Biochemist: The target is a lipocalin-like protein from Chitinophaga, possibly a single domain of it: MFTVAAQKTSPAFQLKQLSWLEGKWTRTNTKPGRSGYEEWKKITPLSWKGQGITLKGTDTAFVEQLALEVKKDTLYYVAVVAENNGPVYFRITEVNANGFICENSTHDFPKKIVYWRNGNVLRVITSDEKKSIGFLFQKQEKQ

The starting design is a 72-residue minibinder: MELSIEELAEEALRRASTFASLLIAMRDILAELRGDADDDDDAYITVESPEFDSPEIDRAFDYLVERARRRQ

Folding the sequences together gives this model.
């Protein structure tokens, strides 16, 4: 009798499934006068860097440094805000060709982040036990 | 005394680890100032909530722009 239910996909394969994330994603659910984007670049097969930018008018109001990194055979989503505490790590708990779920139950908000892509539309949902904030993006044509 | 826009923005920054947590912090600080009851009926929002459109939050983003300029 044999079971293969315990087999786990590698972080390299997980990142390859997320190759669609590379490039620039423009926010579509902003109020008038605000805008934003998220941009991702592959640095190595196991280390990707991203940046979330929020603007008011043409001026930058807020910057978020992002990463997808492998530590000890586990993939993490990492967020850093330049002027506050150090990086916050969210462990990737699910991944497929359309997105991922990452979690950090010890963080106040968010405790969970979901990236879900449908074609050129990306939905990012941040949540804890009681509340959530969703962000919508459209893939910007590559140039 | 009323909390200034600068104090709102700086306190929200102190709480924030992501952009989402910045928005939540701004909402929570304003709710505390207004004496609003805790309300959990917005648990799943697939788009940015209208409560982040308030004049106070908009002015806080003006402050954040000026703050970013001064740090250059």
């Amino acid at each position: 009798m044999f079971t293969v239910a315990a087999q786990k996909t590698s972080p390299a394969f997980q990142l390859k499934q997320l190759s669609w994330l590379e490039g620039k994603w423009t926010r579509t659910n902003t109020k008038p006068g605000r805008s934003g984007y998220e941009e991702w670049k592959k640095i190595t097969p196991l280390s990707w860097k991203g940046q979330g930018i929020t603007l008011k008018g043409t001026d930058t109001a807020f910057v978020e440094q992002l990463a997808l990194e492998v530590k000890k055979d586990t993939l993490y989503y990492v967020a850093v805000v330049a002027e506050n505490n150090g990086p916050v790590y969210f462990r990737i708990t699910e991944v497929n060709a359309n997105g991922f779920i990452c979690e950090n139950s010890t963080h106040d908000f968010p405790k969970k982040i979901v990236y879900w892509r449908n074609g050129n539309v990306l939905r990012v949902i941040t949540s804890d036990e009681k509340k959530s904030i969703g962000f919508l993006f459209q893939k910007q044509e590559k140039q | 005394m009323e909390l200034s826009i600068e104090e709102l923005a700086e306190e929200a920054l102190r709480r924030a680890s992501t952009f989402a947590s910045l928005l939540i912090a701004m909402r929570d600080i304003l709710a505390e100032l207004r004496g609003d009851a805790d309300d959990d009926d917005d648990a799943y929002i697939t788009v940015e909530s209208p409560e982040f459109d308030s004049p106070e939050i908009d002015r806080a983003f003006d402050y954040l722009v000026e703050r970013a300029r001064r740090r250059q």

Where do they meet?

Structural biologist: The binder's second helix lies against a largely hydrophobic patch that includes target Phe62, Phe109, Ile133 and Phe135. Its strand runs beside target Gly134, and its third helix follows the target from Lys56 to Ala61. Structures and binding effects here are all predictions and may be mistaken.

Biochemist: The first round mutates the binder's Ala43 to Phe in the strand and Phe61 to Ser in the third helix. What happens?

Structural biologist: The pair is predicted to impair binding severely, and no reliable complex emerges. Ala43 only grazes target Lys130 to Ser132, while Phe61 rests against target Arg34. Crowding the strand or losing that ring could be responsible.

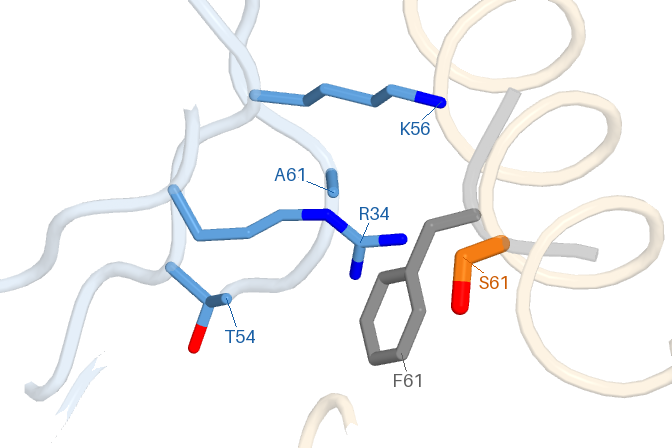
Phe61 to Ser near target Arg34, Thr54, Lys56 and Ala61, with the old side chain gray, the new one orange and target residues blue. Dashes in these pictures mark polar contacts in a single prediction; some don't hold up in repeat predictions, and the text doesn't count them.

Biochemist: What about Phe19 to Tyr in the second helix, with Ala68 to His in the third?

Structural biologist: That design is superior by the score and becomes the current lead. Tyr19 keeps the ring's contacts with target Thr54, Phe62 and Phe135 and the backbone hydrogen bond to Glu64, and adds target Arg27. His68 settles against target Thr60, which alanine scarcely reaches. Either could help by covering more surface.

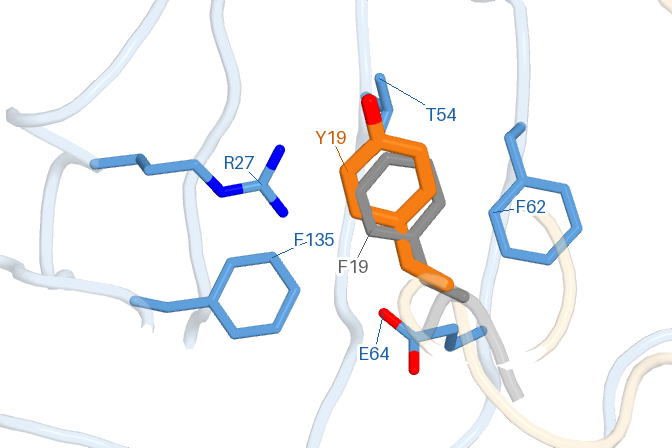
Phe19 to Tyr amid target Arg27, Thr54, Phe62, Glu64 and Phe135.

Biochemist: And Asp36 to Gly in a loop, with His68 to Arg?

Structural biologist: Predicted binding is about unchanged, so the current lead stays. Position 36 makes no lasting contact either way. Arg68 adds target Ala61, Val63 and a salt bridge to Glu83, but binder Asp53 loses its bridge to target Lys31, so gains and losses may cancel.

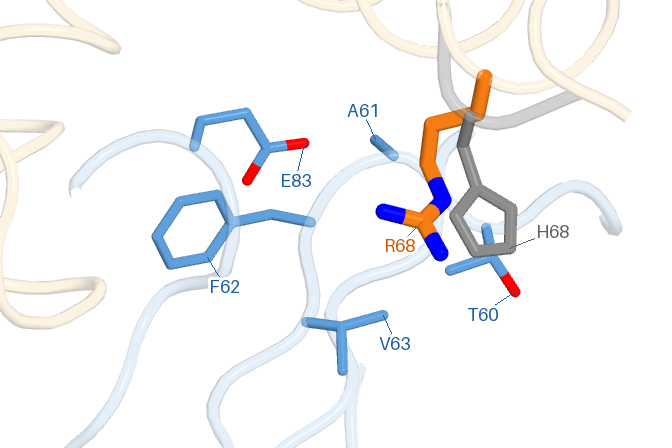
His68 to Arg beside target Thr60, Ala61, Val63 and Glu83.

Biochemist: How do Arg27 to Lys in the second helix and Phe61 to Met fare?

Structural biologist: They are inferior by the score and are dropped. Lys27 avoids arginine's close approach to the like-charged target Lys131, which ought to help. But Met61 leaves target Arg34 and Ala61 for Lys56, and binder Asp58 loses its backbone hydrogen bond to that lysine. A flat ring may suit Arg34 better than a flexible chain.

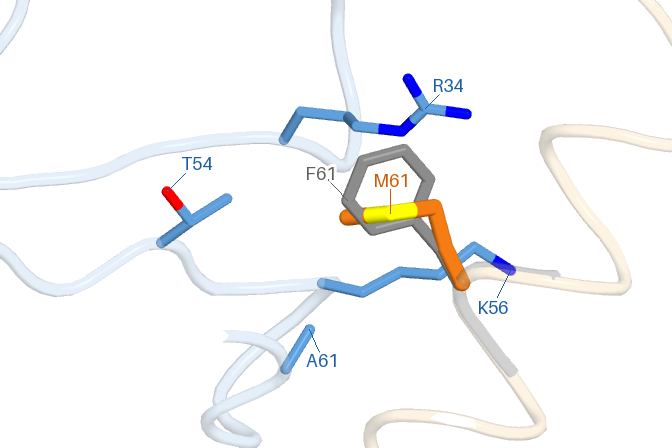
Phe61 to Met near target Arg34, Thr54, Lys56 and Ala61.

Biochemist: Take Asp58 to Glu in the third helix, with His68 to Arg.

Structural biologist: The score is level, and neither is kept. The longer Glu58 bridges to target Lys31 and Arg34 as well as Lys56, and Arg68 again pairs with target Glu83. Binder Phe52, however, loses its backbone hydrogen bond to Arg34. Exposed salt bridges often earn little because water competes for the charges.

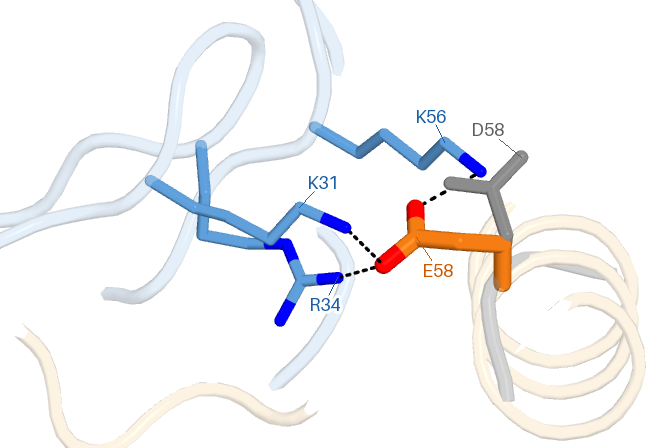
Asp58 to Glu with target Lys31, Arg34 and Lys56.

Biochemist: What comes of Ala16 to Val, Leu22 to Val and Arg67 to Gln?

Structural biologist: Together they are far inferior by the score, with no dependable placement of the binder. In the current lead, loop residue Ala16 makes a backbone hydrogen bond to target Asn85, Leu22 leans on target Phe62, and Arg67 just brushes target Glu83. Valine is shorter than leucine and less suited to a helix, so position 22 is a plausible but unproven culprit.

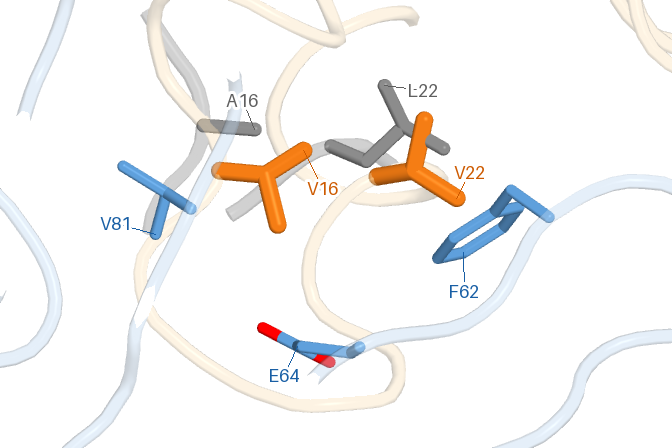
Ala16 to Val and Leu22 to Val near target Phe62, Glu64 and Val81.

Biochemist: Now Tyr19 to Glu, Phe52 to Gln in a loop, and Arg69 to His in the third helix?

Structural biologist: These are predicted to impair binding and are discarded. Glu19 gains a salt bridge to target Arg27 and a hydrogen bond to Thr54, but puts a charge beside the target's phenylalanines and its like-charged Glu64. Gln52 loses the backbone bond to target Arg34, and His69 the salt bridge to target Asp59. Any of these could contribute.

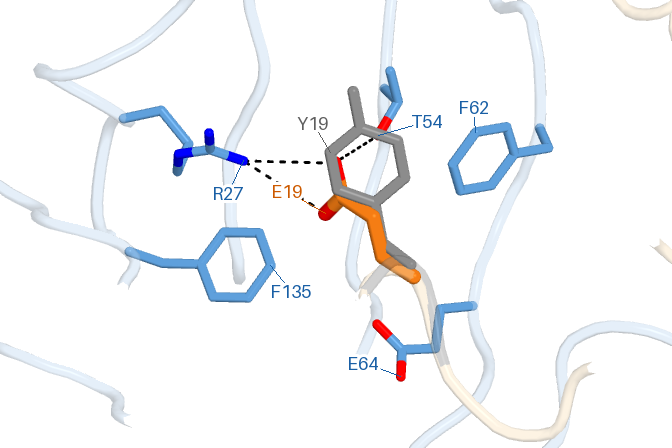
Tyr19 to Glu amid target Arg27, Thr54, Phe62, Glu64 and Phe135.

Biochemist: What of Arg14 to Lys in the first helix and Glu48 to Lys in a loop?

Structural biologist: They make no appreciable difference to the score, so the current lead stands. Lys14 gives up a backbone hydrogen bond to target Asn85, and Lys48 only skims target Asn29, which glutamate lies against. Both contacts seem peripheral.

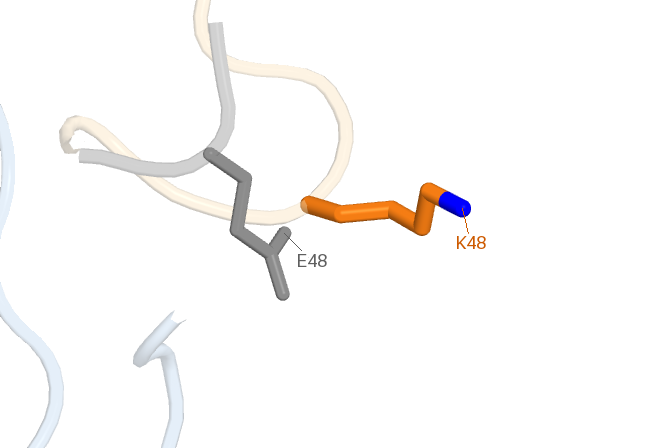
Glu48 to Lys, with the old binder laid onto the new pose and no target residue close enough to draw.

Biochemist: Suppose Tyr19 goes back to Phe, with His68 to Arg.

Structural biologist: Predicted binding holds steady, and the current lead is retained. Phe19 touches the same target residues as tyrosine, including Arg27, so the ring seems to matter more than the hydroxyl. Arg68 covers target Thr60, Ala61 and Val63, this time without the salt bridge.

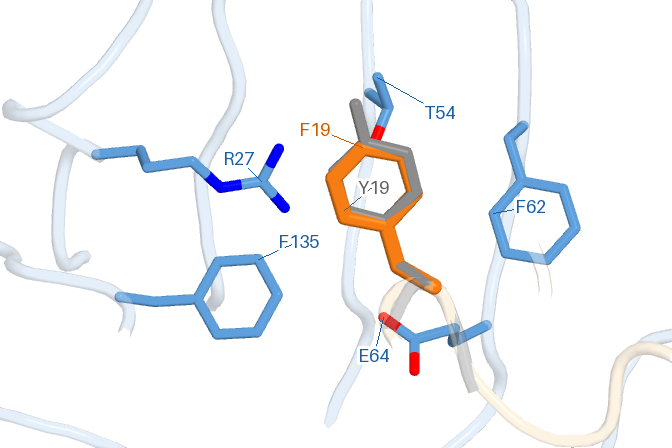
Tyr19 to Phe amid target Arg27, Thr54, Phe62, Glu64 and Phe135.

Biochemist: And Leu13 to Met in the first helix, with Asp62 to Thr in the third?

Structural biologist: The result is comparable by the score and is not adopted. Met13 still meets target Phe62, though the backbone bond to Asn85 goes. Thr62 replaces the salt bridge to target Lys56 with a hydrogen bond, so a neutral polar partner may suffice there.

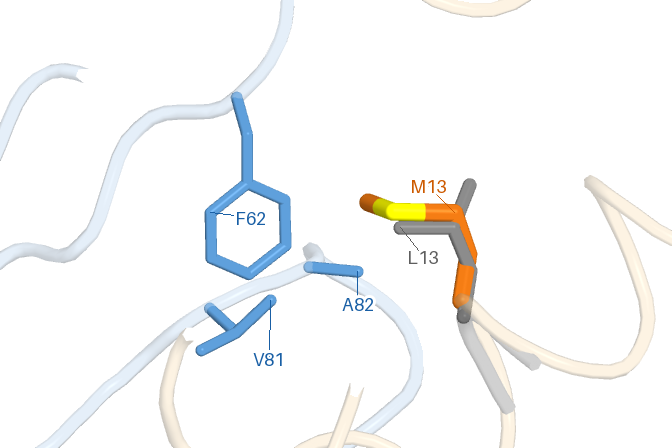
Leu13 to Met near target Phe62, Val81 and Ala82.

Biochemist: How about Ala43 to Leu and Ile45 to Leu in the strand, with Val47 to Pro just beyond it?

Structural biologist: This set is predicted to improve binding greatly and becomes the current lead. Positions 43 and 45 already pair backbone to backbone with target Ser132. Leu43 now also bonds to target Lys130 and lies against Lys131, while Leu45 also bonds to Gly134 and lies against Ile133. Pro47 keeps valine's contacts with target Asn29 and Phe135, and binder Asp40 gains a salt bridge to Lys131. Longer strand pairing, perhaps steadied by the rigid proline, is a likely explanation, but no single mutation can take the credit.

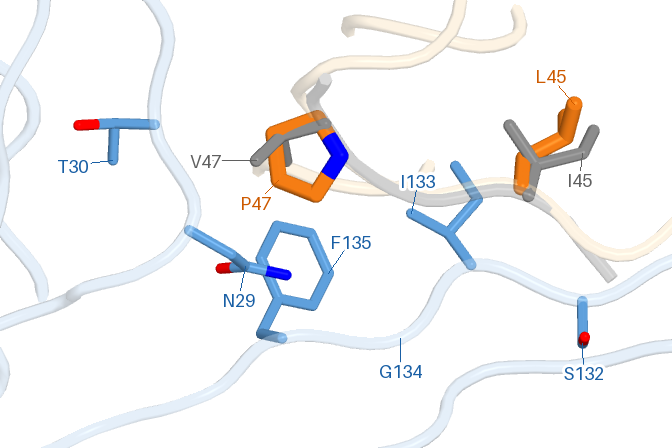
Val47 to Pro and Ile45 to Leu along target Asn29, Thr30 and Ser132 to Phe135.

Biochemist: From there, what do Asp42 to Ala, just before the strand, and Tyr44 to Phe, within it, do?

Structural biologist: They leave predicted binding much the same and are set aside. Ala42 loses the backbone pairing with target Lys130, and binder Asp40 lets go of Lys130 and Lys131, suggesting those loop contacts are dispensable. Either ring at 44 hardly reaches target Ser132.

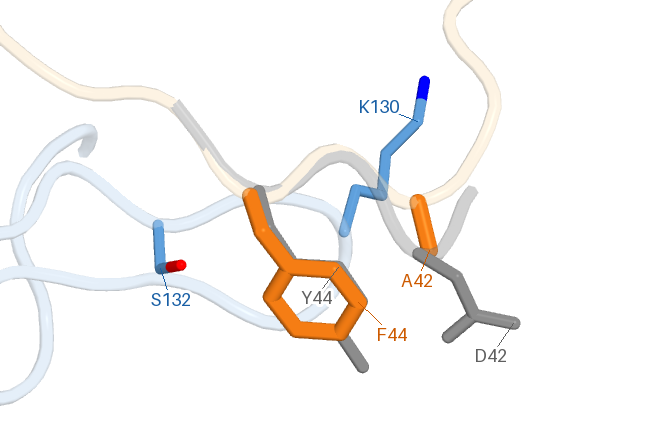
Asp42 to Ala and Tyr44 to Phe beside target Lys130 and Ser132.

Biochemist: And those two with Glu2 to Ser, near the binder's N-terminus?

Structural biologist: The score is again similar, and nothing carries forward. Position 2 has no stable target contact before or after. Ala42 and Asp40 both disengage, while Phe44 stays marginal.

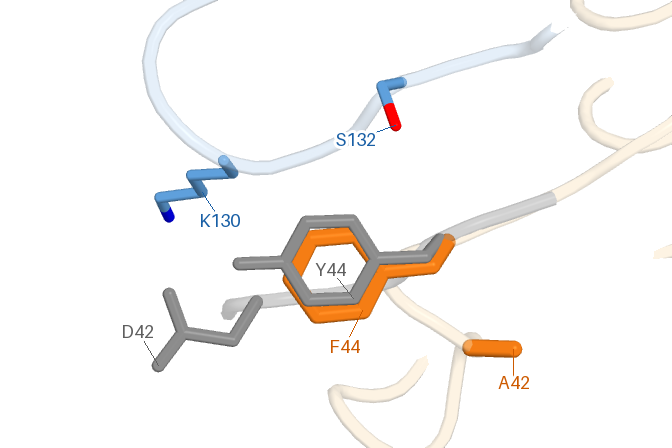
Tyr44 to Phe and Asp42 to Ala near target Lys130 and Ser132.

Biochemist: What about Ser4 to Thr with Tyr44 to Phe?

Structural biologist: It ties with the current lead, which stays. Neither residue at 4 engages the target. Phe44 sits more firmly against target Ser132, while binder Asp40 and Leu43 lose packing against Lys131, possibly an even trade.

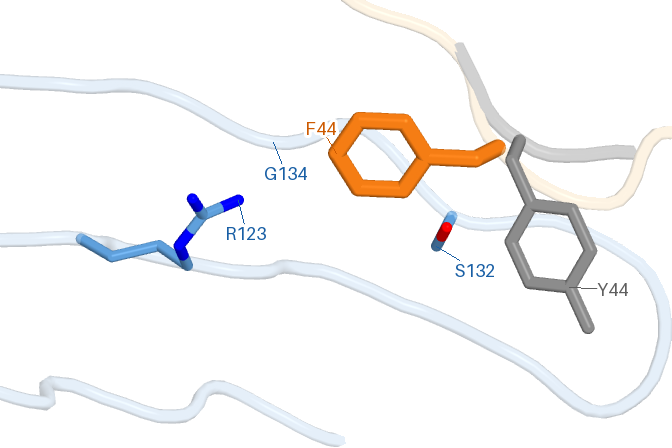
Tyr44 to Phe near target Arg123, Ser132 and Gly134.

Biochemist: And Leu33 to Ala in the second helix, with Tyr44 to Phe?

Structural biologist: No real change in binding is predicted, so neither is taken up. Position 33 has no persistent target contact with either side chain, and Phe44 only grazes target Ser132, as tyrosine does.

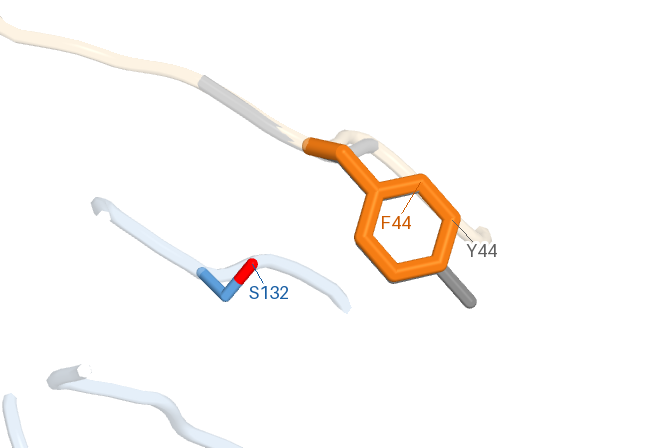
Tyr44 to Phe beside target Ser132.

Biochemist: What if Ser4 to Thr, Asp42 to Ala and Tyr44 to Phe are combined?

Structural biologist: They are on a par with the current lead by the score and do not replace it. Thr4 stays out of the interface, Phe44 remains at its fringe, and positions 40 and 42 again release target Lys130 at no evident cost.

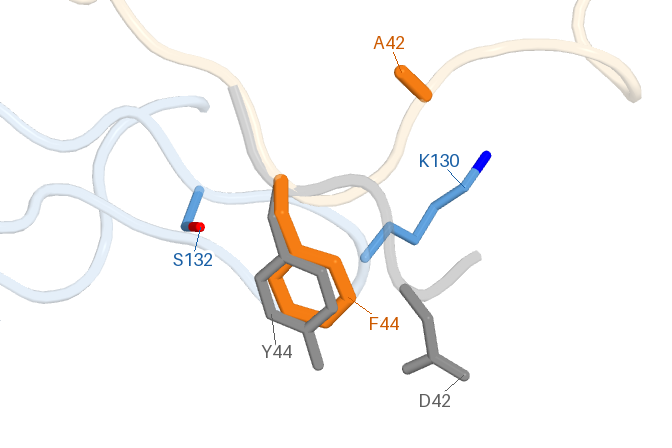
Tyr44 to Phe and Asp42 to Ala next to target Lys130 and Ser132.

Biochemist: How do Ala20 to His in the second helix and Leu64 to Met in the third turn out?

Structural biologist: They are predicted to impair binding and are left behind. His20 keeps alanine's contacts with target Thr126 and Phe135, adding Val124 and a hydrogen bond to Glu38. Met64 reaches target Phe62 as well as Ala61. Yet binder Tyr19 loses target Thr54 and Phe135, and binder Leu13 loses Phe62. The bulkier histidine may displace the helix, though methionine could share the blame.

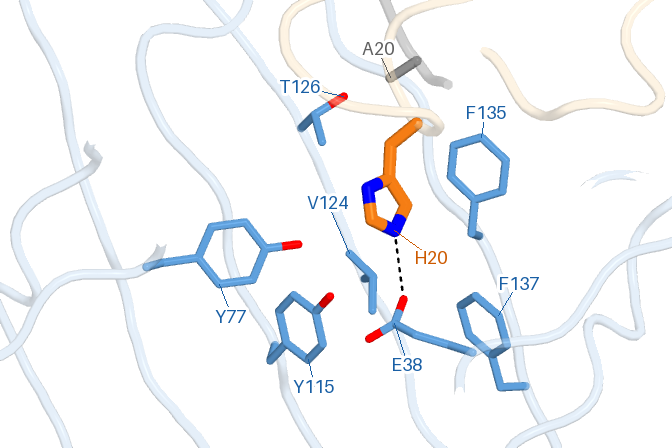
Ala20 to His among target Glu38, Val124, Thr126 and Phe135.

Biochemist: Which design is best overall?

Structural biologist: The one combining Phe19 to Tyr, Ala68 to His, Ala43 to Leu, Ile45 to Leu and Val47 to Pro. It is far superior to the start by the score, with a confidently predicted interface: MELSIEELAEEALRRASTYASLLIAMRDILAELRGDADDDDDLYLTPESPEFDSPEIDRAFDYLVERHRRRQ

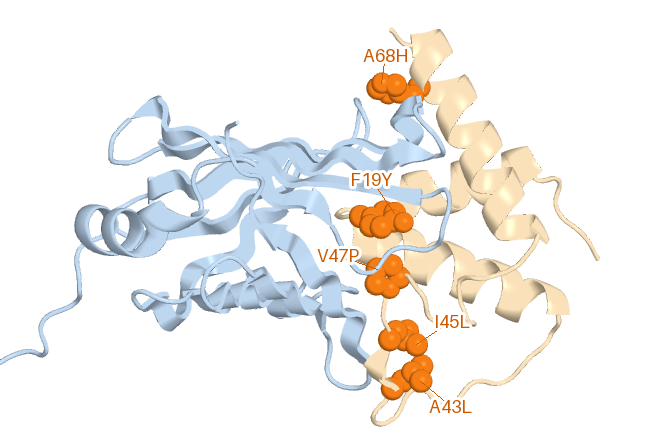
The final complex, with the target pale blue, the binder pale orange and side chains that differ from the start as orange spheres.

Biochemist: So what does this target want from a binder?

Structural biologist: The predictions favor a strand paired with target Lys130, Ser132 and Gly134, with leucines at binder positions 43 and 45 followed by Pro47. They favor an aromatic ring at 19, a small residue at 20, and hydrophobic side chains at 13 and 22 against target Phe62. Along the third helix, they favor Phe61 against target Arg34, acidic or polar partners for target Lys56 at 58 and 62, and histidine or arginine at 68.

Extra salt bridges and mutations away from the interface bring little predicted benefit. The things to avoid, with the caveat that each appears only alongside other mutations, are a charge at 19, bulk at 20, valines at 16 and 22, phenylalanine at 43 and loss of the ring at 52 or 61.